# Antibody Fv substitutions against the lineage-specific thermal regulator protein

The target was the lineage-specific thermal regulator protein from Euryarchaeota: MPLERLKKKLTTEVLWIYILSLLSRKSMYAYEVKAEIEKNFSFAPARITSYIVLYNLEKGGYVTSEWEDSENGRPNRKYYIITDSGKKLLKEGKSFINLVVSKIG

The starting Fv, with VH and VL each numbered sequentially, was: VH: QVQLVQSGAEVKKPGASVKVSCKASGYTFTDFPINWMRQAPGQGLEWMGWIMVVIRYTKYADKFQGRVTFTLDTSISTAYMELSRLRSDDTAVYYCARDGRSNYAFAYWGQGTLVTVSS VL: DVVMTQSPLSLPVTLGQPASISCRSSQSVLDGAGNSQLHWYLQKPGQSPQLLIYKASKRASGVPDRFSGSGSGTDFTLKISRVEAEDVGVYYCMQSLHEPLTFGQGTKLEIK

Co-folded model of the target and the binder:
């Protein structure tokens, strides 16, 4: 089904742009990403995909992570912050999508 | 207190396989990936790959792709590294390690497992 | 693969004197957040490596302040202001920006 393939290609397979969009607004824990994608963009990525994309974004320098300390001996939690490089990539990605749409007409 | 305790030394013949265990304690096992390194006698350190424990996703260095497998038993907070079709140049001390509070810096190492491959 | 080159490979030092170890990467290890993904380890005789410095200049927990790291991008230095007997071992730099992760060949520090 061509439309279903298009939806998949523009959502789950380019999840990084949606994650950068969320992180440009606030930092997040990895476990929140799936729910925030569903809430803000109306599609549900696999949980495994969200973790892999965050890992690759950090390896590329587009996000960074910090640990939230627990003063009470509770488990620490890792949260992600967009970098200046990530903001630039987000802007470039949005510009490319707009160009494609305009060319298709 | 974070600890990584590895299984004991092994002697293997060429062509065999070895499985090294790494038992974690002192933290939530699924919060951090486990990395594997090795060090041949008198040589430097070599990264073999890692496993993202939370989702069981593995990445192997190209040199070991096809011969190494990382697995987990989360019920006992243990990671495993299995290396197959052993050769004499696989003789090394094998280490598991975990990132510290700063990603990609290994703050915690197992004690090492000597694997000797000889005929 | 990113090649990490250490200098010197052997470093005899008089107890109480300073020591300096150089590490150079074949590619930049500077990430998009402005951090150099370059870490230093000490492997004491018969022991596992222990983390000394991460992200070029940050001391790991419990590491004495006589250890310091500097540099950015491709050129890095580990300094020990006053060498003590417990500092004997092999020092490794490691880069973690590019896969595969790669280590320098090691610098063996010995007391004269």
């Amino acid at each position: 089904m061509p439309l279903e393939r298009l939806k998949k290609k523009l959502t789950t397979e380019v999840l990084w742009i949606y994650i950068l969009s969320l992180l440009s607004r606030k930092s997040m824990y990895a476990y929140e990403v799936k729910a925030e994608i569903e809430k803000n963009f109306s599609f549900a990525p696999a949980r495994i995909t969200s973790y892999i994309v965050l890992y690759n974004l950090e390896k590329g320098g587009y996000v960074t992570s910090e640990w939230e300390d627990s003063e009470n001996g509770r488990p620490n939690r890792k949260y992600y912050i967009i970098t200046d490089s990530g903001k630039k990539l987000l802007k470039e990605g949005k510009s490319f999508i707009n160009l494609v749409v305009s060319k298709i007409g | 207190q974070v600890q990584l305790v590895q299984s004991g030394a092994e002697v293997k013949k060429p062509g065999a396989s070895v499985k090294v265990s790494c038992k974690a304690s002192g933290y939530t096992f699924t919060d951090f990936p486990i990395n594997w390194m090795r060090q041949a006698p008198g040589q430097g350190l070599e990264w073999m790959g890692w496993i993202m424990v939370v989702i069981r996703y593995t990445k192997y260095a190209d040199k070991f792709q096809g011969r190494v497998t990382f697995t987990l038993d989360t019920s006992i907070s243990t990671a495993y590294m299995e290396l197959s079709r052993l050769r004499s140049d696989d003789t090394a001390v094998y280490y598991c390690a975990r990132d510290g509070r700063s990603n990609y810096a290994f703050a915690y190492w197992g004690q090492g497992t000597l694997v000797t491959v000889s005929s | 693969d990113v090649v990490m080159t250490q200098s010197p490979l052997s470093l005899p030092v008089t107890l109480g004197q300073p020591a300096s170890i150089s590490c150079r990467s074949s590619q930049s290890v500077l990430d998009g957040a402005g951090n150099s993904q370059l870490h230093w380890y000490l492997q004491k005789p018969g022991q596992s490596p222990q983390l000394l410095i991460y992200k070029a200049s940050k001391r790991a927990s419990g590491v004495p302040d006589r250890f310091s790291g500097s540099g950015s991008g491709t050129d890095f230095t580990l300094k020990i202001s006053r060498v003590e007997a417990e500092d004997v071992g092999v020092y490794y730099c490691m880069q973690s920006l590019h896969e595969p992760l790669t280590f320098g060949q090691g610098t063996k520090l010995e007391i004269k």

Every statement about binding rested on a prediction, as structures and outcomes alike were computed rather than measured.

## VL glycine 32 to alanine

Changing VL glycine 32 to alanine raised predicted affinity, and this variant became the current lead. In CDR-L1, the glycine had only grazed target Gly61, Thr83 and Ser85. Alanine packed against target Tyr62 and formed a backbone-to-backbone hydrogen bond with target Gly60. Its methyl group probably added hydrophobic contact while steadying the loop.

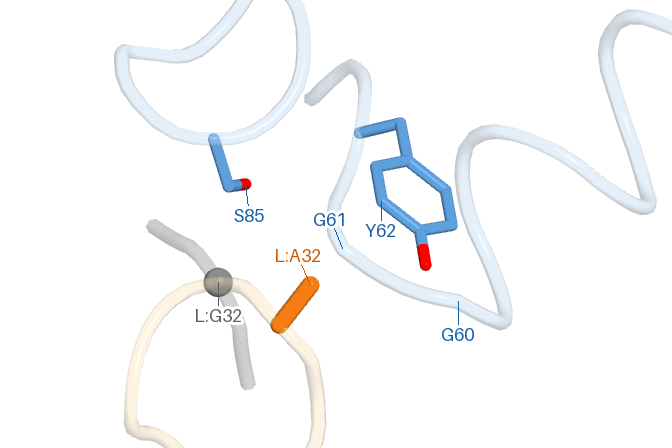
VL glycine 32 (gray) to alanine (orange), with target Gly60, Gly61, Tyr62 and Ser85 in blue. Here and below, any dashes link polar atoms that lie close in one sampled model; the text counts only contacts that most of the models share.

## VH methionine 52 to proline and tyrosine 104 to histidine

With VH methionine 52 changed to proline and VH tyrosine 104 to histidine, the variant ranked far lower. The CDR-H2 methionine had rested on target Tyr51 and Tyr55. The CDR-H3 tyrosine had covered target Tyr55, Glu58 and Lys59, hydrogen-bonding to Glu58. No reliable complex was predicted. Loop distortion or reduced hydrophobic contact may have been responsible, but the substitutions were not separated.

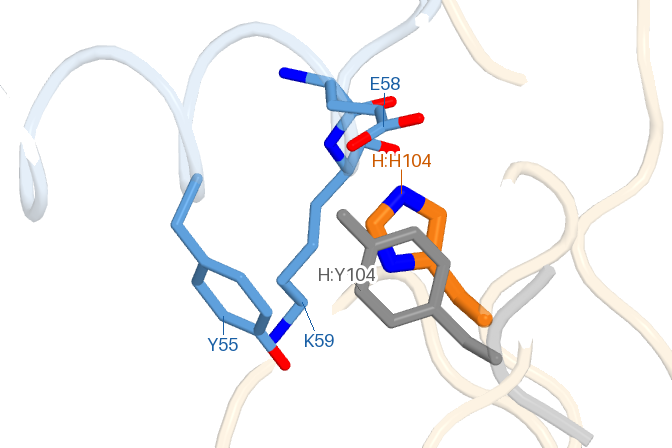
VH tyrosine 104 to histidine, beside target Tyr55, Glu58 and Lys59.

## VH phenylalanine 106 to leucine

Predicted affinity held steady when VH phenylalanine 106 became leucine, so the current lead stayed. Neither residue at this CDR-H3 position consistently touched the target. Nearby, VH Arg101 gained a backbone hydrogen bond to target Trp67, while VH Ser102 lost its bond to the backbone of target Ser65.

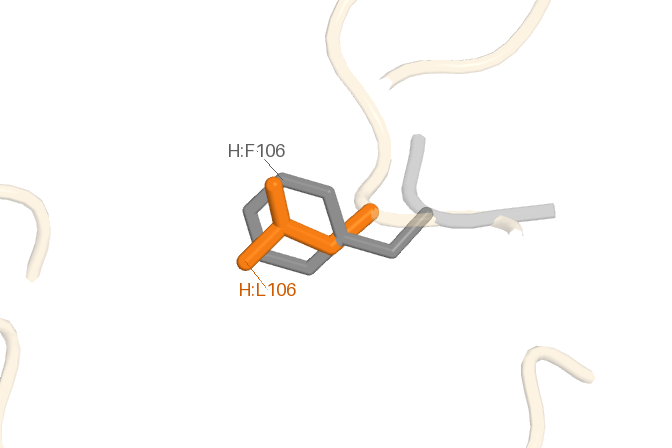
VH phenylalanine 106 to leucine, with no target residue near enough to draw.

## VH isoleucine 55 to proline

Substituting VH isoleucine 55 to proline lowered predicted affinity. Proline still met target Ile48 and Tyr51, but its CDR-H2 neighbour VH Val54 came off Tyr51, and the VH Ser102 hydrogen bond disappeared. New packing of VH Pro33 on target Tyr55 and VL Ala32 on target Gly61 apparently did not compensate. Proline's constrained backbone may have reshaped the loop.

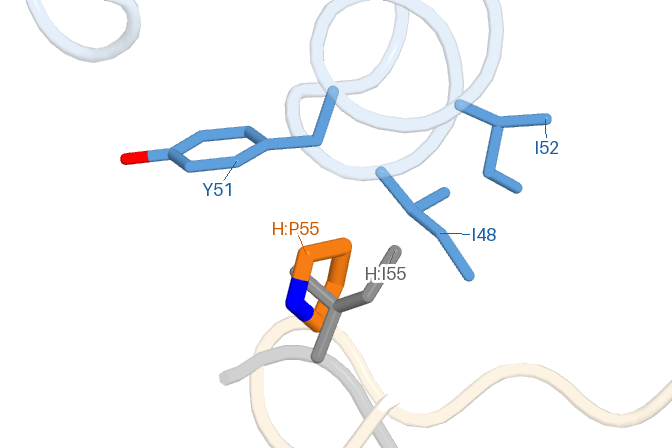
VH isoleucine 55 to proline, near target Ile48, Tyr51 and Ile52.

## VH phenylalanine 32 to glutamine and VL alanine 33 to leucine

Pairing VH phenylalanine 32 to glutamine with VL alanine 33 to leucine sent predicted affinity down sharply. The CDR-H1 phenylalanine had lain against target Trp67, and the CDR-L1 alanine against target Gly61. The variant could not be placed confidently. Losing an aromatic partner for Trp67 was a plausible cause, though neither substitution was tested alone.

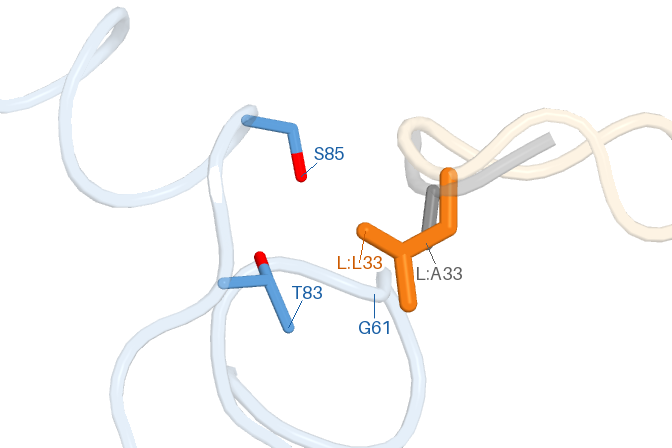
VL alanine 33 to leucine, overlaid on the earlier design's pose, with target Gly61, Thr83 and Ser85.

## VH aspartate 99 to glutamate

The variant carrying VH aspartate 99 to glutamate ranked level with the current lead and was not kept. The CDR-H3 aspartate had made no consistent target contact, whereas the longer glutamate hydrogen-bonded to target Tyr55. VH Arg101 gained its backbone bond to target Trp67, and VH Ser102 lost its bond to target Ser65. The cost of desolvating a carboxylate may have offset any benefit.

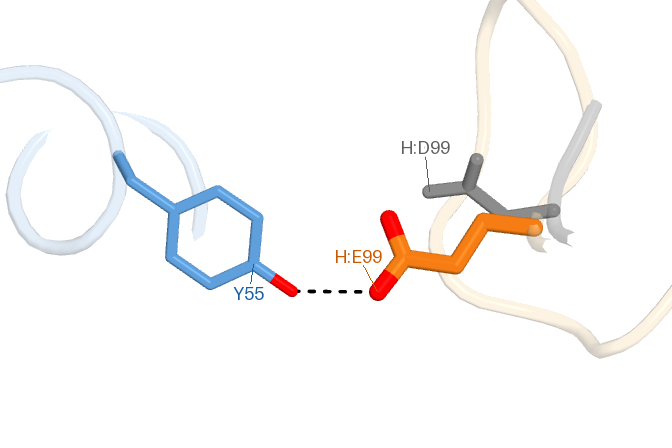
VH aspartate 99 to glutamate, beside target Tyr55.

## VH valine 54 to isoleucine

Changing VH valine 54 to isoleucine left predicted affinity about the same, and valine was retained. Both side chains packed against target Tyr51 from CDR-H2, so the extra carbon found no new partner. The VH Ser102 bond to target Ser65 was again absent.

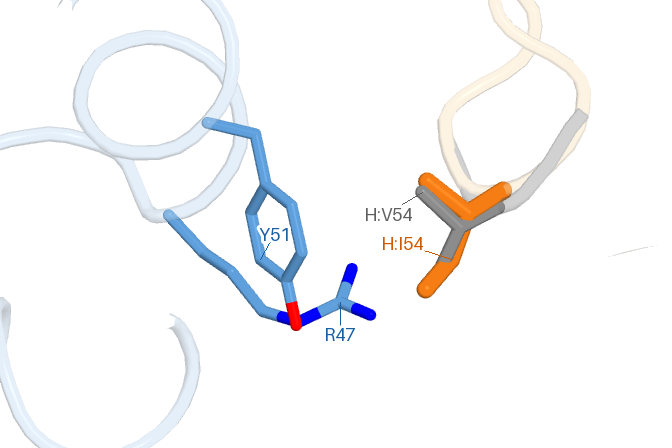
VH valine 54 to isoleucine, with target Arg47 and Tyr51.

## VH aspartate 31 to tyrosine and VL alanine 32 to valine

Together, VH aspartate 31 to tyrosine and VL alanine 32 to valine ranked far below the current lead. The CDR-H1 aspartate had leaned on target Trp67, while the alanine had engaged target Gly60 and Tyr62. The new binding geometry was too uncertain to read. Valine may have crowded a close backbone approach, or tyrosine may have been too bulky beside Trp67.

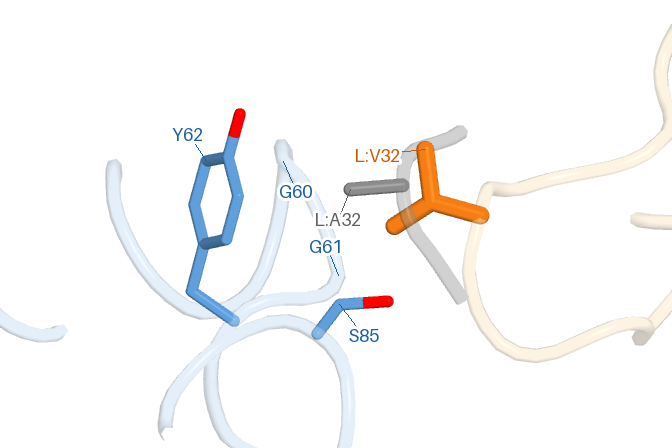
VL alanine 32 to valine, near target Gly60, Gly61, Tyr62 and Ser85.

## VH arginine 101 to isoleucine

When VH arginine 101 was changed to isoleucine, predicted affinity fell steeply. This CDR-H3 arginine had packed against target Trp67 and formed a salt bridge with target Asp69, and without it no dependable complex emerged. Isoleucine is shorter, branched and uncharged, which suggested that the site needed reach, positive charge or both.

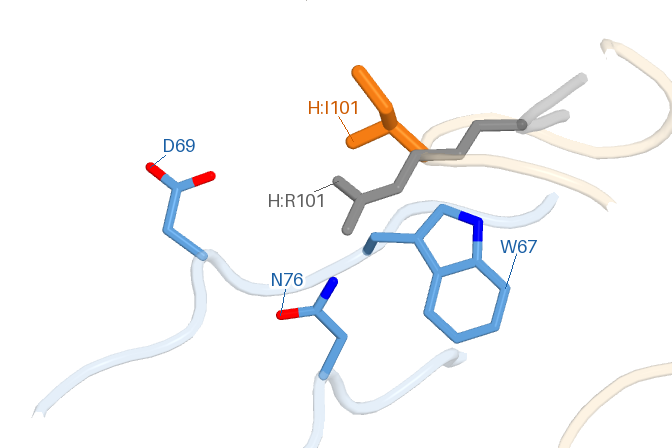
VH arginine 101 to isoleucine, with target Trp67, Asp69 and Asn76.

## VH serine 102 to glutamine

Substituting VH serine 102 to glutamine made little difference to the ranking, and the current lead stood. The CDR-H3 serine had hydrogen-bonded to the backbone of target Ser65, whereas glutamine merely brushed target Glu66. That bond therefore seemed dispensable, in keeping with the earlier variants that lost it at no evident cost.

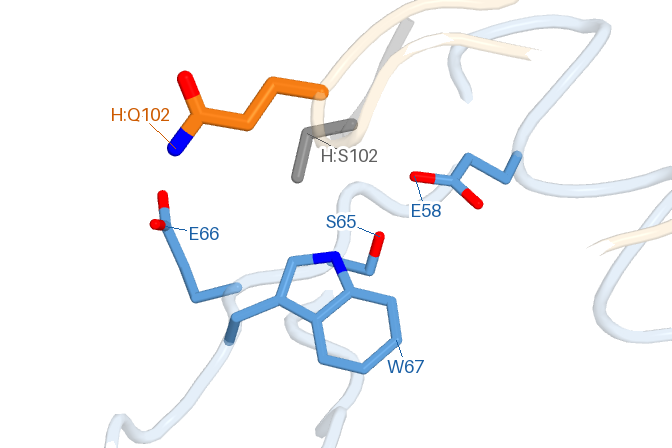
VH serine 102 to glutamine, near target Glu58, Ser65, Glu66 and Trp67.

## VL alanine 33 to glutamine

With VL alanine 33 changed to glutamine, predicted affinity was essentially unchanged, so alanine stayed. Glutamine kept the contact with target Gly61 and extended to target Thr83. Within the same loop, VL Ala32 gained packing on Gly61 while VL Asp31 came off target Gly60. The position apparently had room for a longer side chain but did not reward it.

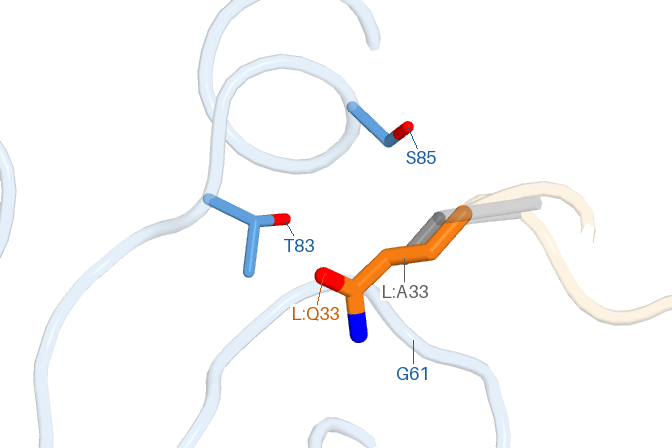
VL alanine 33 to glutamine, beside target Gly61, Thr83 and Ser85.

## VH tyrosine 104 to arginine and VL alanine 33 to leucine

The combination of VH tyrosine 104 to arginine and VL alanine 33 to leucine ranked lower. Arginine packed against and hydrogen-bonded to target Tyr55 but gave up tyrosine's contacts with target Glu58 and Lys59. The VH Arg101 salt bridge and VH Ser102 hydrogen bond also vanished. Leucine touched target Gly61 and Thr83, as the tolerated glutamine had. That made arginine the likelier cause, perhaps through its charge near Lys59.

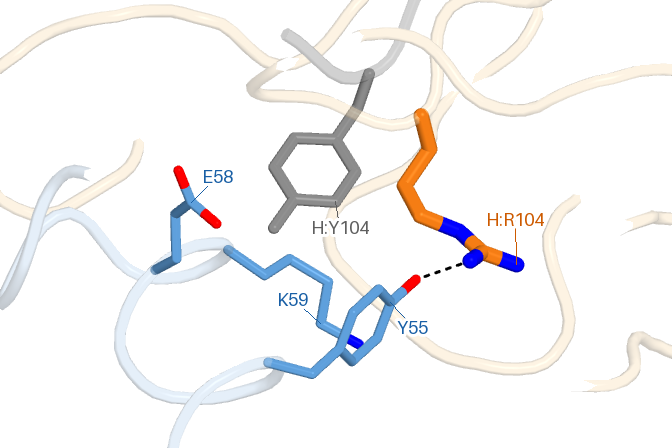
VH tyrosine 104 to arginine, with target Tyr55, Glu58 and Lys59.

## VH aspartate 31 to glutamate and tyrosine 57 to histidine

Changing VH aspartate 31 to glutamate and VH tyrosine 57 to histidine made predicted affinity fall. Glutamate still lay against target Trp67, and histidine kept the CDR-H2 contact with target Ile52. VH Thr28 gained packing on target Pro75, while VL Asp31 left target Gly60. These contacts did not clearly explain the drop.

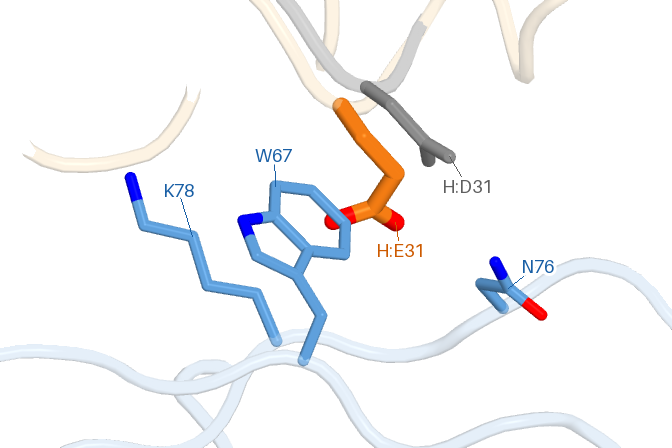
VH aspartate 31 to glutamate, near target Trp67, Asn76 and Lys78.

## VL alanine 33 to threonine

The substitution of VL alanine 33 to threonine ranked far lower than the current lead. Alanine had sat against target Gly61, but the threonine variant had no trustworthy placement. Since the longer glutamine was tolerated, size alone seemed an unlikely cause. Threonine branches right beside the backbone and may have disturbed the shape of CDR-L1.

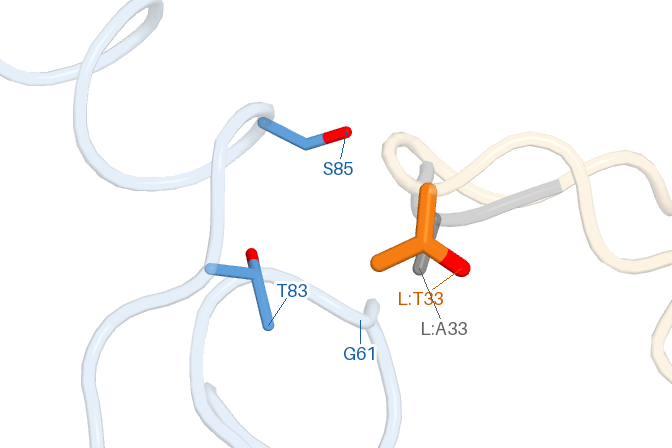
VL alanine 33 to threonine, with target Gly61, Thr83 and Ser85.

## VH tryptophan 50 to leucine and tyrosine 104 to phenylalanine

With VH tryptophan 50 changed to leucine and VH tyrosine 104 to phenylalanine, predicted affinity rose greatly, and the variant became the current lead. The CDR-H2 tryptophan had packed against target Tyr55, which leucine scarcely reached. Phenylalanine kept the packing on target Tyr55, Glu58 and Lys59 without the hydrogen bond to Glu58. The contacts alone did not account for the gain. Less crowding around Tyr55 or removal of a partly buried hydroxyl might have helped, but neither substitution could be credited separately.

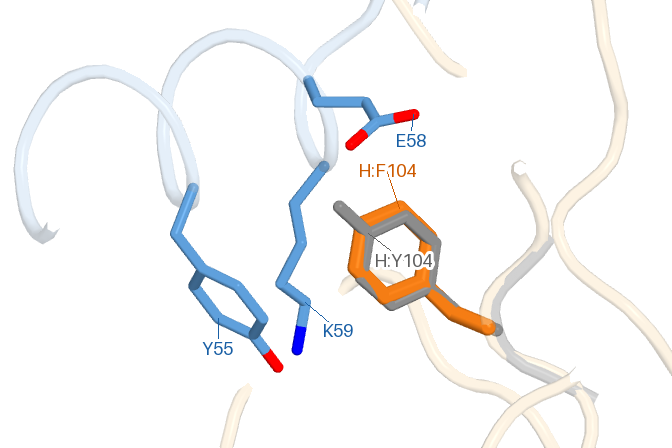
VH tyrosine 104 to phenylalanine, beside target Tyr55, Glu58 and Lys59.

## The resulting design

The best design overall combined VL glycine 32 to alanine, VH tryptophan 50 to leucine and VH tyrosine 104 to phenylalanine. It ranked far higher than the starting Fv, and its interface was predicted with confidence.

Its sequence was: VH: QVQLVQSGAEVKKPGASVKVSCKASGYTFTDFPINWMRQAPGQGLEWMGLIMVVIRYTKYADKFQGRVTFTLDTSISTAYMELSRLRSDDTAVYYCARDGRSNFAFAYWGQGTLVTVSS VL: DVVMTQSPLSLPVTLGQPASISCRSSQSVLDAAGNSQLHWYLQKPGQSPQLLIYKASKRASGVPDRFSGSGSGTDFTLKISRVEAEDVGVYYCMQSLHEPLTFGQGTKLEIK

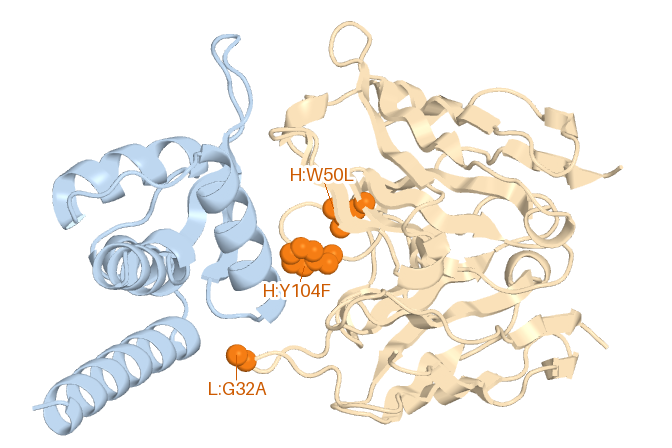
The whole final complex, with the target pale blue, the binder pale orange and side chains that differ from the start as orange spheres.

## What the predictions favored

The predictions favored hydrophobic cover for the target's helical face. VH Met52, Val54, Ile55 and Tyr57 together covered target Ile48, Tyr51, Ile52 and Tyr55. A nonpolar aromatic ring at VH 104, paired with leucine at VH 50, suited target Tyr55, Glu58 and Lys59. Target Trp67 and Asp69 appeared to want a long, positive side chain at VH 101, with VH Asp31 and Phe32 also flanking Trp67.

In VL, alanine was preferred at position 32, against target Gly60 and Tyr62, and alanine or glutamine served at position 33. The VL Ser96 backbone and a salt bridge from VL Glu99 held target Lys59, though neither position was varied.

The clearest substitutions to avoid were isoleucine at VH 101, threonine at VL 33 and, less severely, proline at VH 55. Evidence from pairs alone also cautioned against proline at VH 52, histidine or arginine at VH 104, valine at VL 32, and the replacements tried for VH Asp31, Phe32 and Tyr57. An added hydrogen bond or contact did not by itself ensure higher predicted affinity.